# Designing a minibinder against a bacterial DUF433 domain-containing protein

The target is a bacterial DUF433 domain-containing protein.

Target sequence: MERTKVKQRHPLIVKRRDICGGRPTIAGTRIKVSQIVLEYEHLGWTPDEIVRAHPHLTLSQIHAALAYYYDHPEEINEEMRESEELVESLKGEYAKRPTAEAV

Starting binder: GLSKKTADKLFKIMLNFEKEVEKEASKKPISSSEELSLFLEYLDKIKKVGGEEGIDIAEDYMKNTLKKVAKKQ

Predicted structure:
Amino acid sequence: MERTKVKQRHPLIVKRRDICGGRPTIAGTRIKVSQIVLEYEHLGWTPDEIVRAHPHLTLSQIHAALAYYYDHPEEINEEMRESEELVESLKGEYAKRPTAEAV
Amino acid sequence: GLSKKTADKLFKIMLNFEKEVEKEASKKPISSSEELSLFLEYLDKIKKVGGEEGIDIAEDYMKNTLKKVAKKQ
């Protein structure tokens, strides 16, 4: 006897505290919605190319991630901005690391 | 958290990816097929080092590198 209510707009997208810091992910995976958006919207990869990068995903799951994004663009855009800032910070920290120089 | 040793290995891989992407982009614009091929090669290297959080960060680093290179072309 199941009492599952079909009220979720995005049943394939979950937020779990122990997965990617609670960011939206495809259920059953560690793949963030923001990763799919970056690949599709910004890298211009086709859904088939995205499946090649994530061989355990279906086209249905990829489109579910995009649907979540189009309903929650501010949330996902902020997440991508935070990722860009982290990457730039890491590049800055690595550039400051001492290197051995020949004497 | 990631150990310092694992973080250092991942940073080396990410830097090598960046250098190779920049080298290929200096020759001609990189197609999505070439981007994907390079990404998959280095993803394999990252996964062999391990650490789920480190892999997530390294993937983000590599994809942002591709995004920046595409904008410069």

None of these binders has been made or assayed, so all structures and binding outcomes are predictions.

## Helix 1 and the margins of the interface

The first mutant carries F11→V in binder helix 1, where F11 rests against target Y94. Predicted affinity falls. V11 still touches Y94, but its smaller side chain probably covers the ring less well, and the salt bridge from binder E52 to target R30 disappears. The starting design remains the running best.

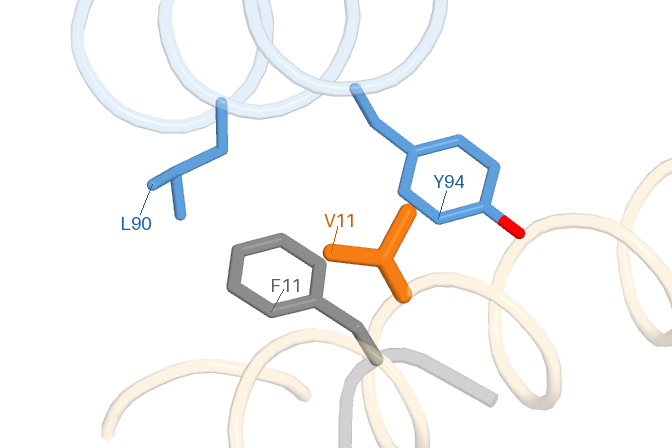
F11→V beside target L90 and Y94, with the old side chain gray, the new one orange and target residues blue. The close-ups each come from a single predicted structure, whose polar contacts are dashed; the text follows the consensus of the predictions, so the two can differ.

D8→Y and E52→Q replace two acids that form salt bridges with target R97 and R30, respectively. The pair is predicted to be strongly deleterious and is dropped. No reliable binding pose emerges. Neither replacement can balance an arginine's charge, a plausible cause, though the two effects cannot be separated.

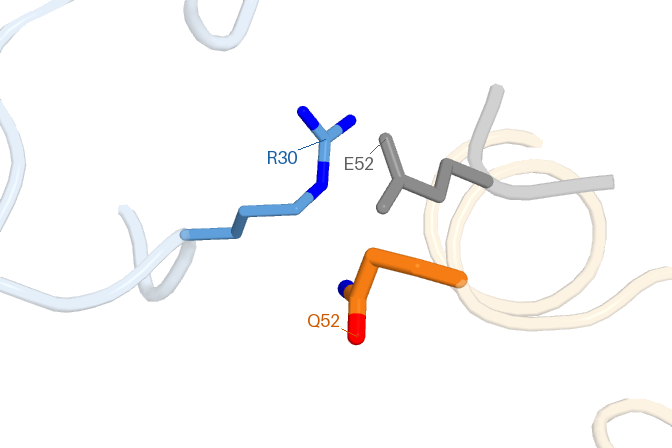
E52→Q near target R30, overlaid on the earlier pose.

E53→F alters a helix 3 residue that has no steady contact with the target. This mutant comes out behind in the prediction and is set aside. F53 makes no steady contact either, so the contacts leave the result unexplained.

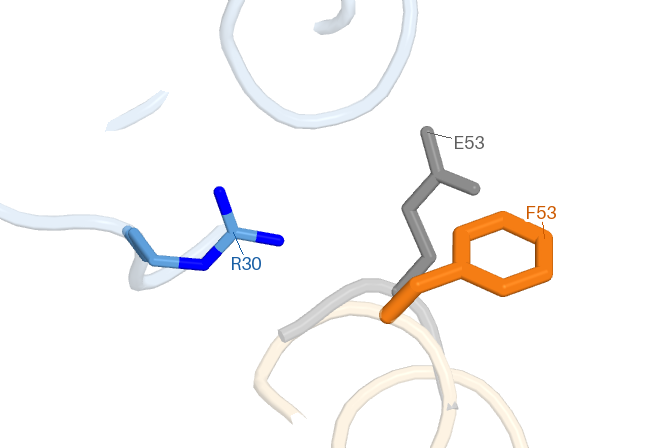
E53→F with target R30.

Next, E53→R is paired with L43→M in helix 2, where binder L43 only grazes target A53. The changes are predicted to be neutral and are not kept. Neither new side chain engages the target consistently, which may be why they matter little.

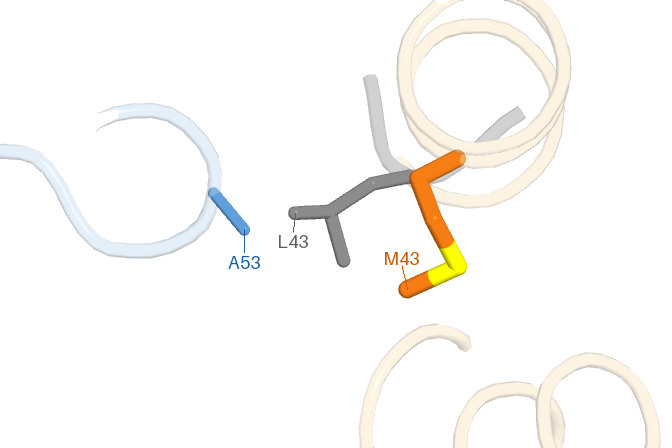
Binder L43→M near target A53.

## Helix 3 against the target helices

N64→F replaces a small polar residue in helix 3 that lies against target V87. Predicted affinity rises, and this mutant becomes the running best. F64 reaches target L38, S83 and E84 as well as V87. The ring probably fills space between two target helices that asparagine leaves open, burying nonpolar surface on both.

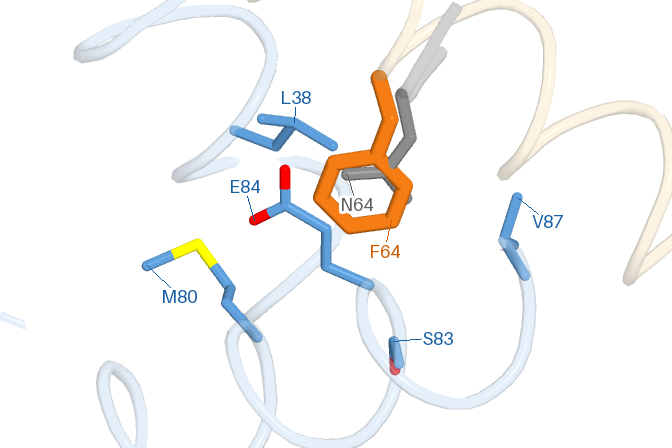
N64→F among target L38, M80, S83, E84 and V87.

Farther along helix 3, A70→K lengthens a residue with no steady target contact. Predicted affinity is essentially unchanged, so the running best keeps alanine. K70 touches target L43 and hydrogen-bonds to its backbone. At this edge of the interface, the bond may merely replace one with water.

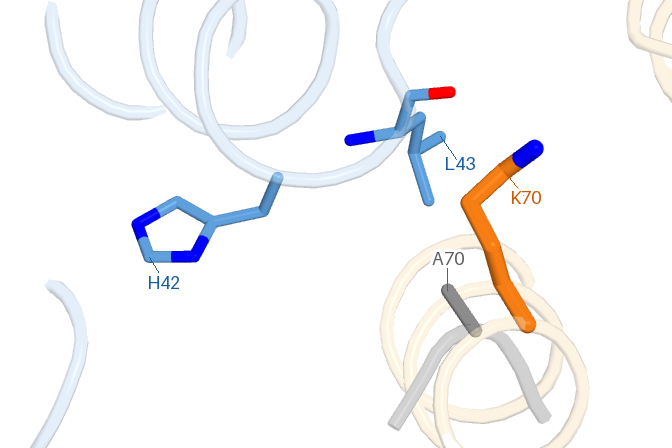
A70→K beside target H42 and L43.

## The W45 patch and its neighboring contacts

One mutant combines D8→L with L36→W. D8 pairs with target R97, while L36, in helix 2, nestles against target W45, E49 and R52. The combination is predicted to impair binding severely and is discarded. L8 touches target Y94, and W36 meets target Q35, W45, A53 and H54, hydrogen-bonding to the A53 backbone. However, the R97 bridge is gone, as are the binder's polar links to target K91, E49 and W45. The bulky indole may disturb the fit, though the lost charge could also contribute.

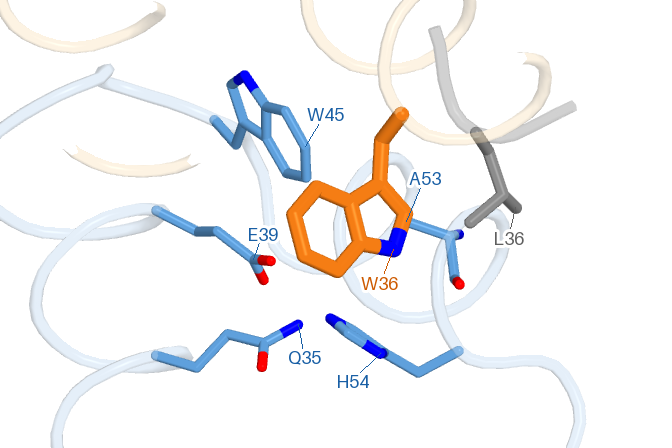
L36→W among target Q35, E39, W45, A53 and H54, with the old binder overlaid on the new pose.

E18→N, F64→L and L66→Q come together. E18 forms a salt bridge with target K91, F64 spans target L38, S83, E84 and V87, and L66 leans on target L43. Predicted affinity falls sharply, leaving the running best in place. The pose is too uncertain to interpret, but losing a charge pair while reducing two hydrophobic contacts is a likely burden.

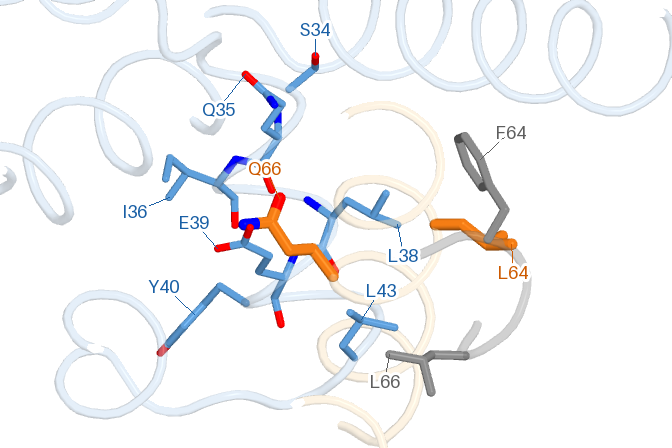
F64→L and L66→Q with target residues including L38, E39 and L43, overlaid on the earlier pose.

K4→R, S32→R and I57→E touch all three binder helices. K4 sits near the like charge of target R97, S32 contacts target W45 and hydrogen-bonds to E49, and I57 meets target L90. The mutant comes out behind in the prediction and is not retained. R32 gains a salt bridge with target E49 and hydrogen bonds to the target backbone at L43 and G44, while R4 has no steady partner. E57 lies against target L86, and placing a charge by that leucine may cost more than R32 gains.

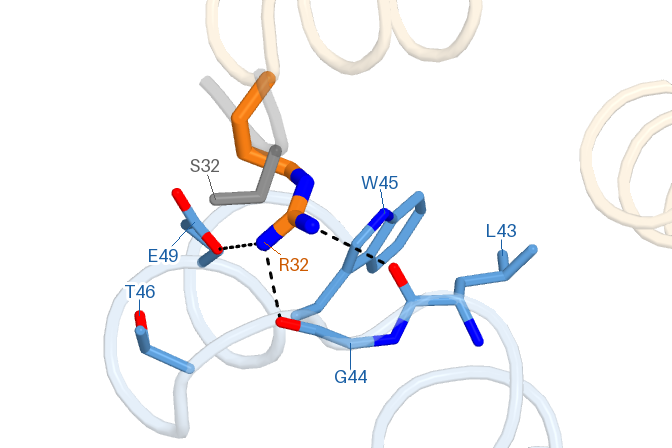
S32→R beside target L43, G44, W45, T46 and E49.

K4→D, I57→Y and F64→M revisit the lysine near target R97, the isoleucine on target L90 and the ring between the target helices. Together they are predicted to be highly deleterious, and none is kept. D4 finds no salt bridge, Y57 has no steady contact, and M64 retains only target E84. The loss of nonpolar packing at binder positions 57 and 64 is the likeliest explanation.

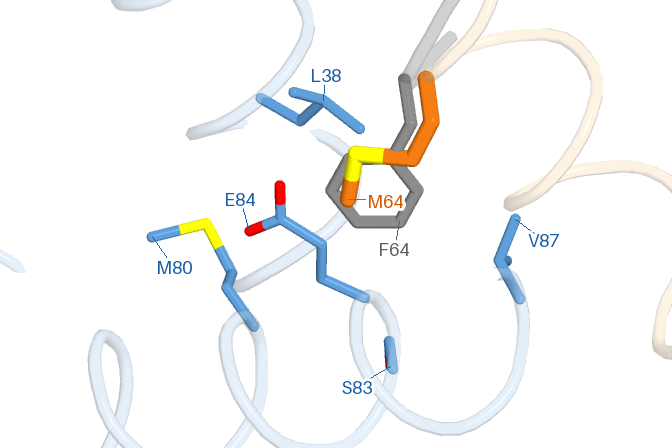
F64→M among target L38, M80, S83, E84 and V87.

In helix 2, S33→R and L40→D change residues that make only glancing contacts, S33 with target E49 and L40 with target R52 and A53. Predicted affinity falls steeply, and the pair is dropped. No dependable pose is found. Aspartate may be costly to bury and is a poor helix former, but the arginine could share responsibility.

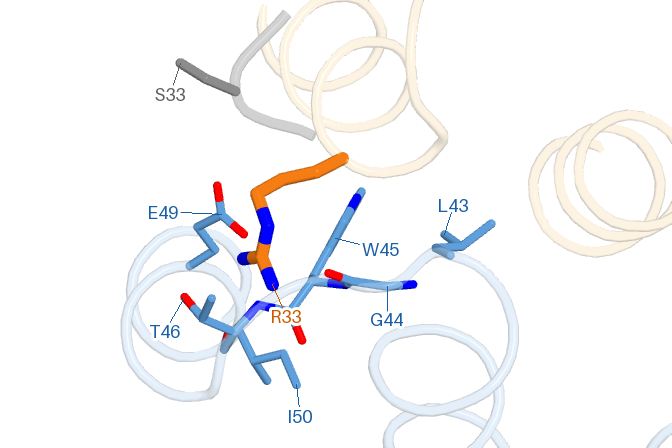
S33→R near target W45, T46 and E49, overlaid on the earlier pose.

## The aromatic positions and the contacts around target Q35

F11→D, L40→I and K63→N form the next mutant. In the running best, F11 covers target L90 and Y94, and L40 brushes target R52 and A53. K63 runs along target L38, E39 and L43, forming a salt bridge with E39. The mutant comes out far behind in the prediction and is abandoned. Its pose is unreliable, perhaps because short polar side chains at 11 and 63 cannot cover the same nonpolar surfaces.

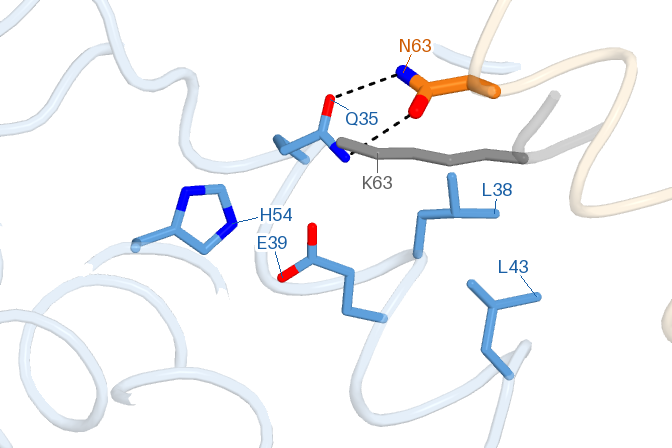
K63→N with target Q35, L38, E39, L43 and H54.

F11→N and F64→I remove two rings, one on target L90 and Y94, the other on target L38, S83, E84 and V87. This is predicted to impair binding greatly, so both phenylalanines stay. N11 keeps only Y94, and I64 only E84 and V87. Both patches shrink, which probably accounts for the result. Like methionine, isoleucine at 64 fails to reach L38.

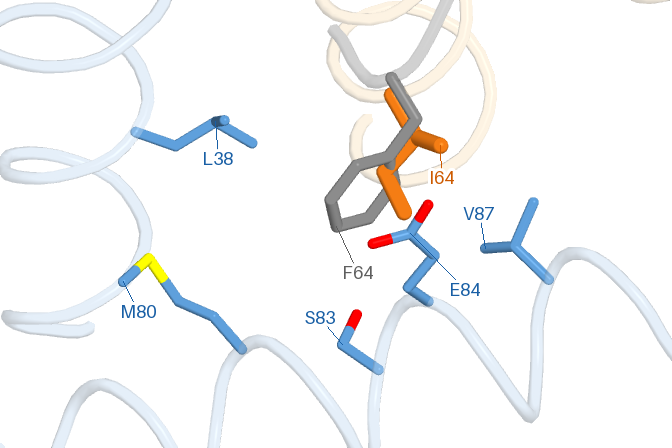
F64→I among target L38, M80, S83, E84 and V87.

F39→D is a single change to the helix 2 ring that rests on target W45. Predicted affinity falls sharply, and the running best stands. No convincing pose remains. The likely reason is that a short, charged side chain cannot shield the tryptophan as an aromatic ring does, and must shed water to approach it.

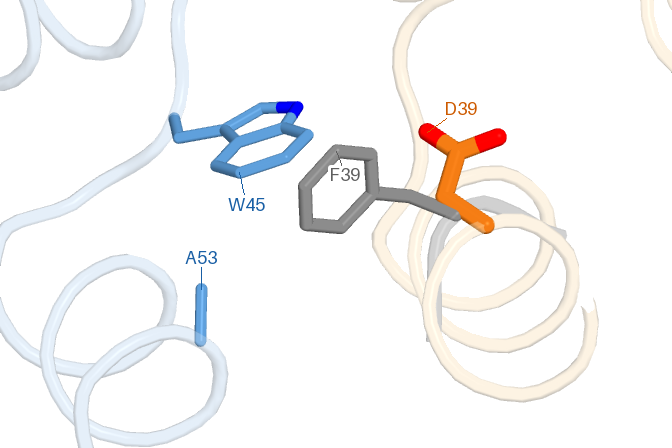
F39→D beside target W45 and A53, overlaid on the earlier pose.

Another mutant joins S32→A, Y61→W and K63→L. S32 contacts target W45 and E49, Y61 lies on target V87 and K91, and K63 spans target L38, E39 and L43. The set is predicted to be strongly deleterious and is not carried forward. A32 loses the hydrogen bond to E49, W61 keeps its partners, and L63 touches target Q35 and L38 without the E39 bridge. The whole binder shifts, pulling its L36 away from target E49 and R52. That displacement may explain the loss, but cannot be assigned to one change.

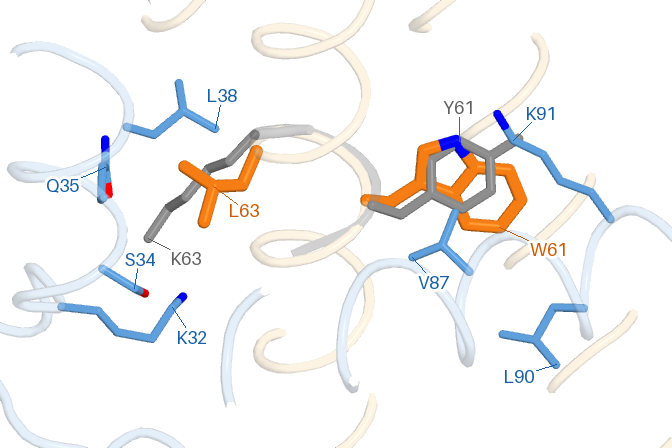
K63→L and Y61→W with target residues including Q35, L38, V87 and K91, with the old binder overlaid on the new pose.

L36→I, K63→E and A70→Q alter the leucine on target W45, E49 and R52, the lysine paired with target E39, and an alanine without a steady partner. Predicted affinity falls heavily, and all three are discarded. The pose is uncertain. E63 would put like charges together at target E39, and branched I36 may fit its patch poorly.

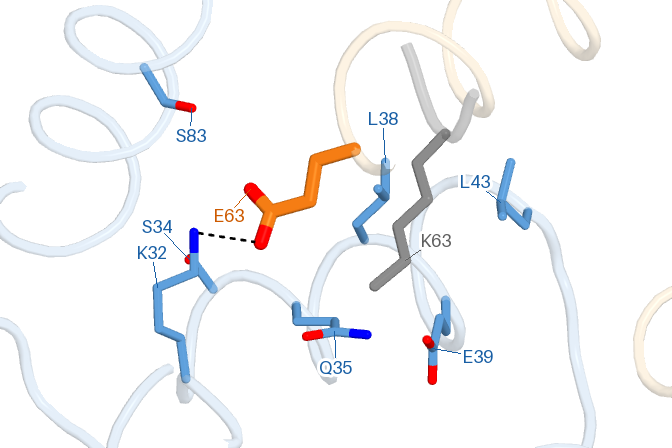
K63→E with target residues including Q35, L38, E39 and L43.

L15→Y, L36→F and Y61→W each enlarge a side chain. L15 skims target Y94, L36 sits on target W45, E49 and R52, and Y61 meets target V87 and K91. In the prediction this mutant comes out far behind, leaving the running best unchanged. It has no trustworthy pose. Crowding is a plausible cause, since larger residues help only where there is room.

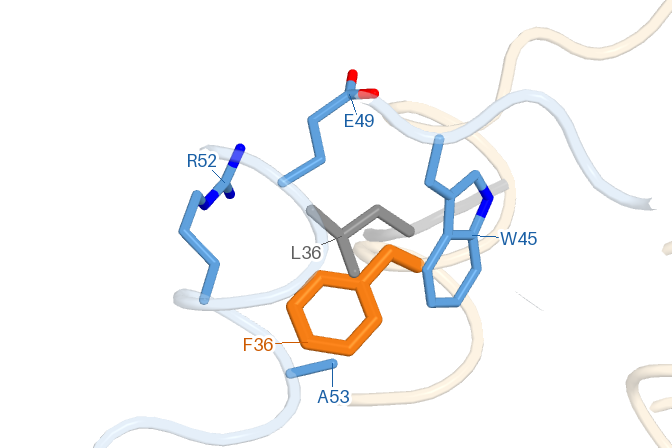
L36→F among target W45, E49, R52 and A53, overlaid on the earlier pose.

F39→Y adds a hydroxyl to the ring on target W45, and D60→E lengthens an acid that, in the running best, only just reaches target K32, S83 and V87. The pair is predicted to improve binding, and this mutant becomes the running best. Y39 stays on W45, while E60 forms a salt bridge with K32 and touches target Q35. Binder L40 also settles against target A53, and F64 gains target M80. Glutamate's extra reach may help, though neither change is tested alone.

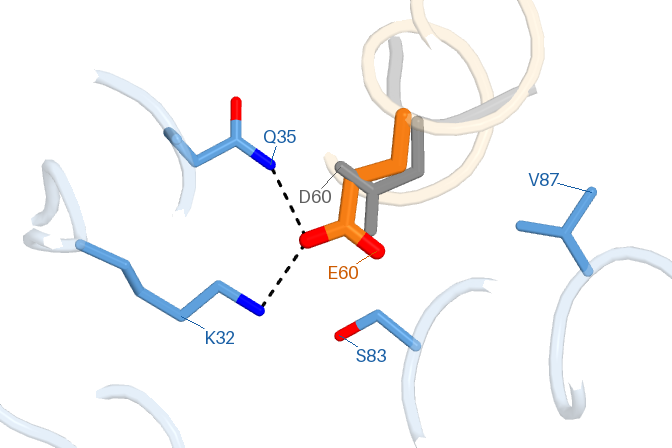
D60→E with target K32, Q35, S83 and V87.

On this background come F11→I, K63→L and A70→K. F11 covers target L90 and Y94, and A70 grazes target H42. K63 lies along target L38 and L43, with a hydrogen bond to Q35 and a salt bridge to E39. Predicted affinity rises, and all three changes are kept. I11 contacts target Y94 and R97, L63 fits among target Q35, L38, E39 and W45, and K70 rests on target L43. Binder Y61 also gains target L90. Nonpolar packing may compensate for the lost bridge, but no change can take sole credit. A70→K alone was predicted to be neutral, and K63→L appeared earlier in a losing combination, so context may matter.

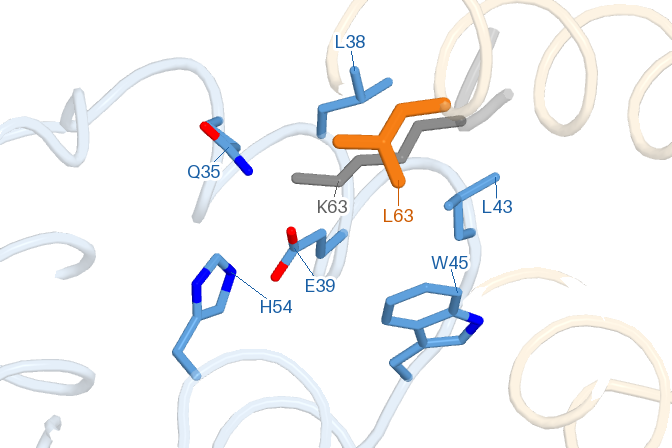
K63→L among target Q35, L38, E39, L43, W45 and H54.

## What this target wants from a binder

The best design overall carries F11→I, F39→Y, D60→E, K63→L, N64→F and A70→K. It comes out far ahead of the start in the prediction, with a confidently modelled interface.

Final binder: GLSKKTADKLIKIMLNFEKEVEKEASKKPISSSEELSLYLEYLDKIKKVGGEEGIDIAEEYMLFTLKKVKKKQ

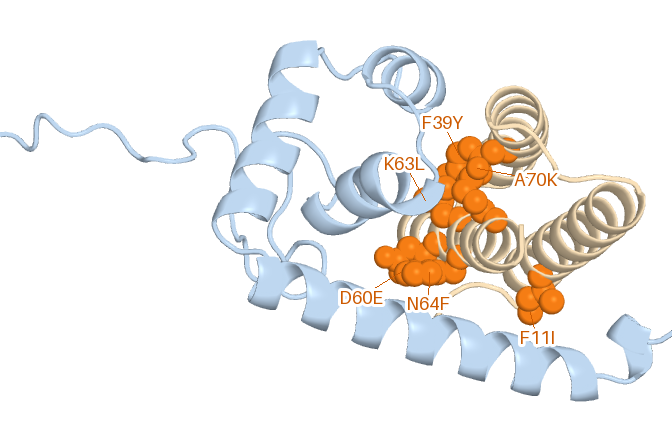
The final complex, with the target pale blue, the binder pale orange and side chains that differ from the start as orange spheres.

The predictions favor a hydrophobic center on binder helix 3. The clearest case is phenylalanine at 64, spanning target L38, M80 and V87. Beside it, binder Y61 covers target V87 through Y94, L66 meets target L43, and position 63 accepts lysine or, in the best design, leucine. On helix 2, the predictions favor an aromatic ring at 39 and leucine at 36 against target W45. On helix 1, they favor a sizable nonpolar residue at 11 against target Y94.

Complementary charges surround this center. Binder D8, E18 and E60 pair with target R97, K91 and K32, respectively, and binder E52 and D56 share target R30. Binder K67 and K68 pair with target E84 and E88.

The predictions disfavor aspartate at 39 and valine at 11. With less certainty, because the changes come in groups, they also disfavor polar residues at 11, non-aromatic residues at 64, larger rings at 36 and 61, an acid at 63, and removal of the acids that face the target's basic residues.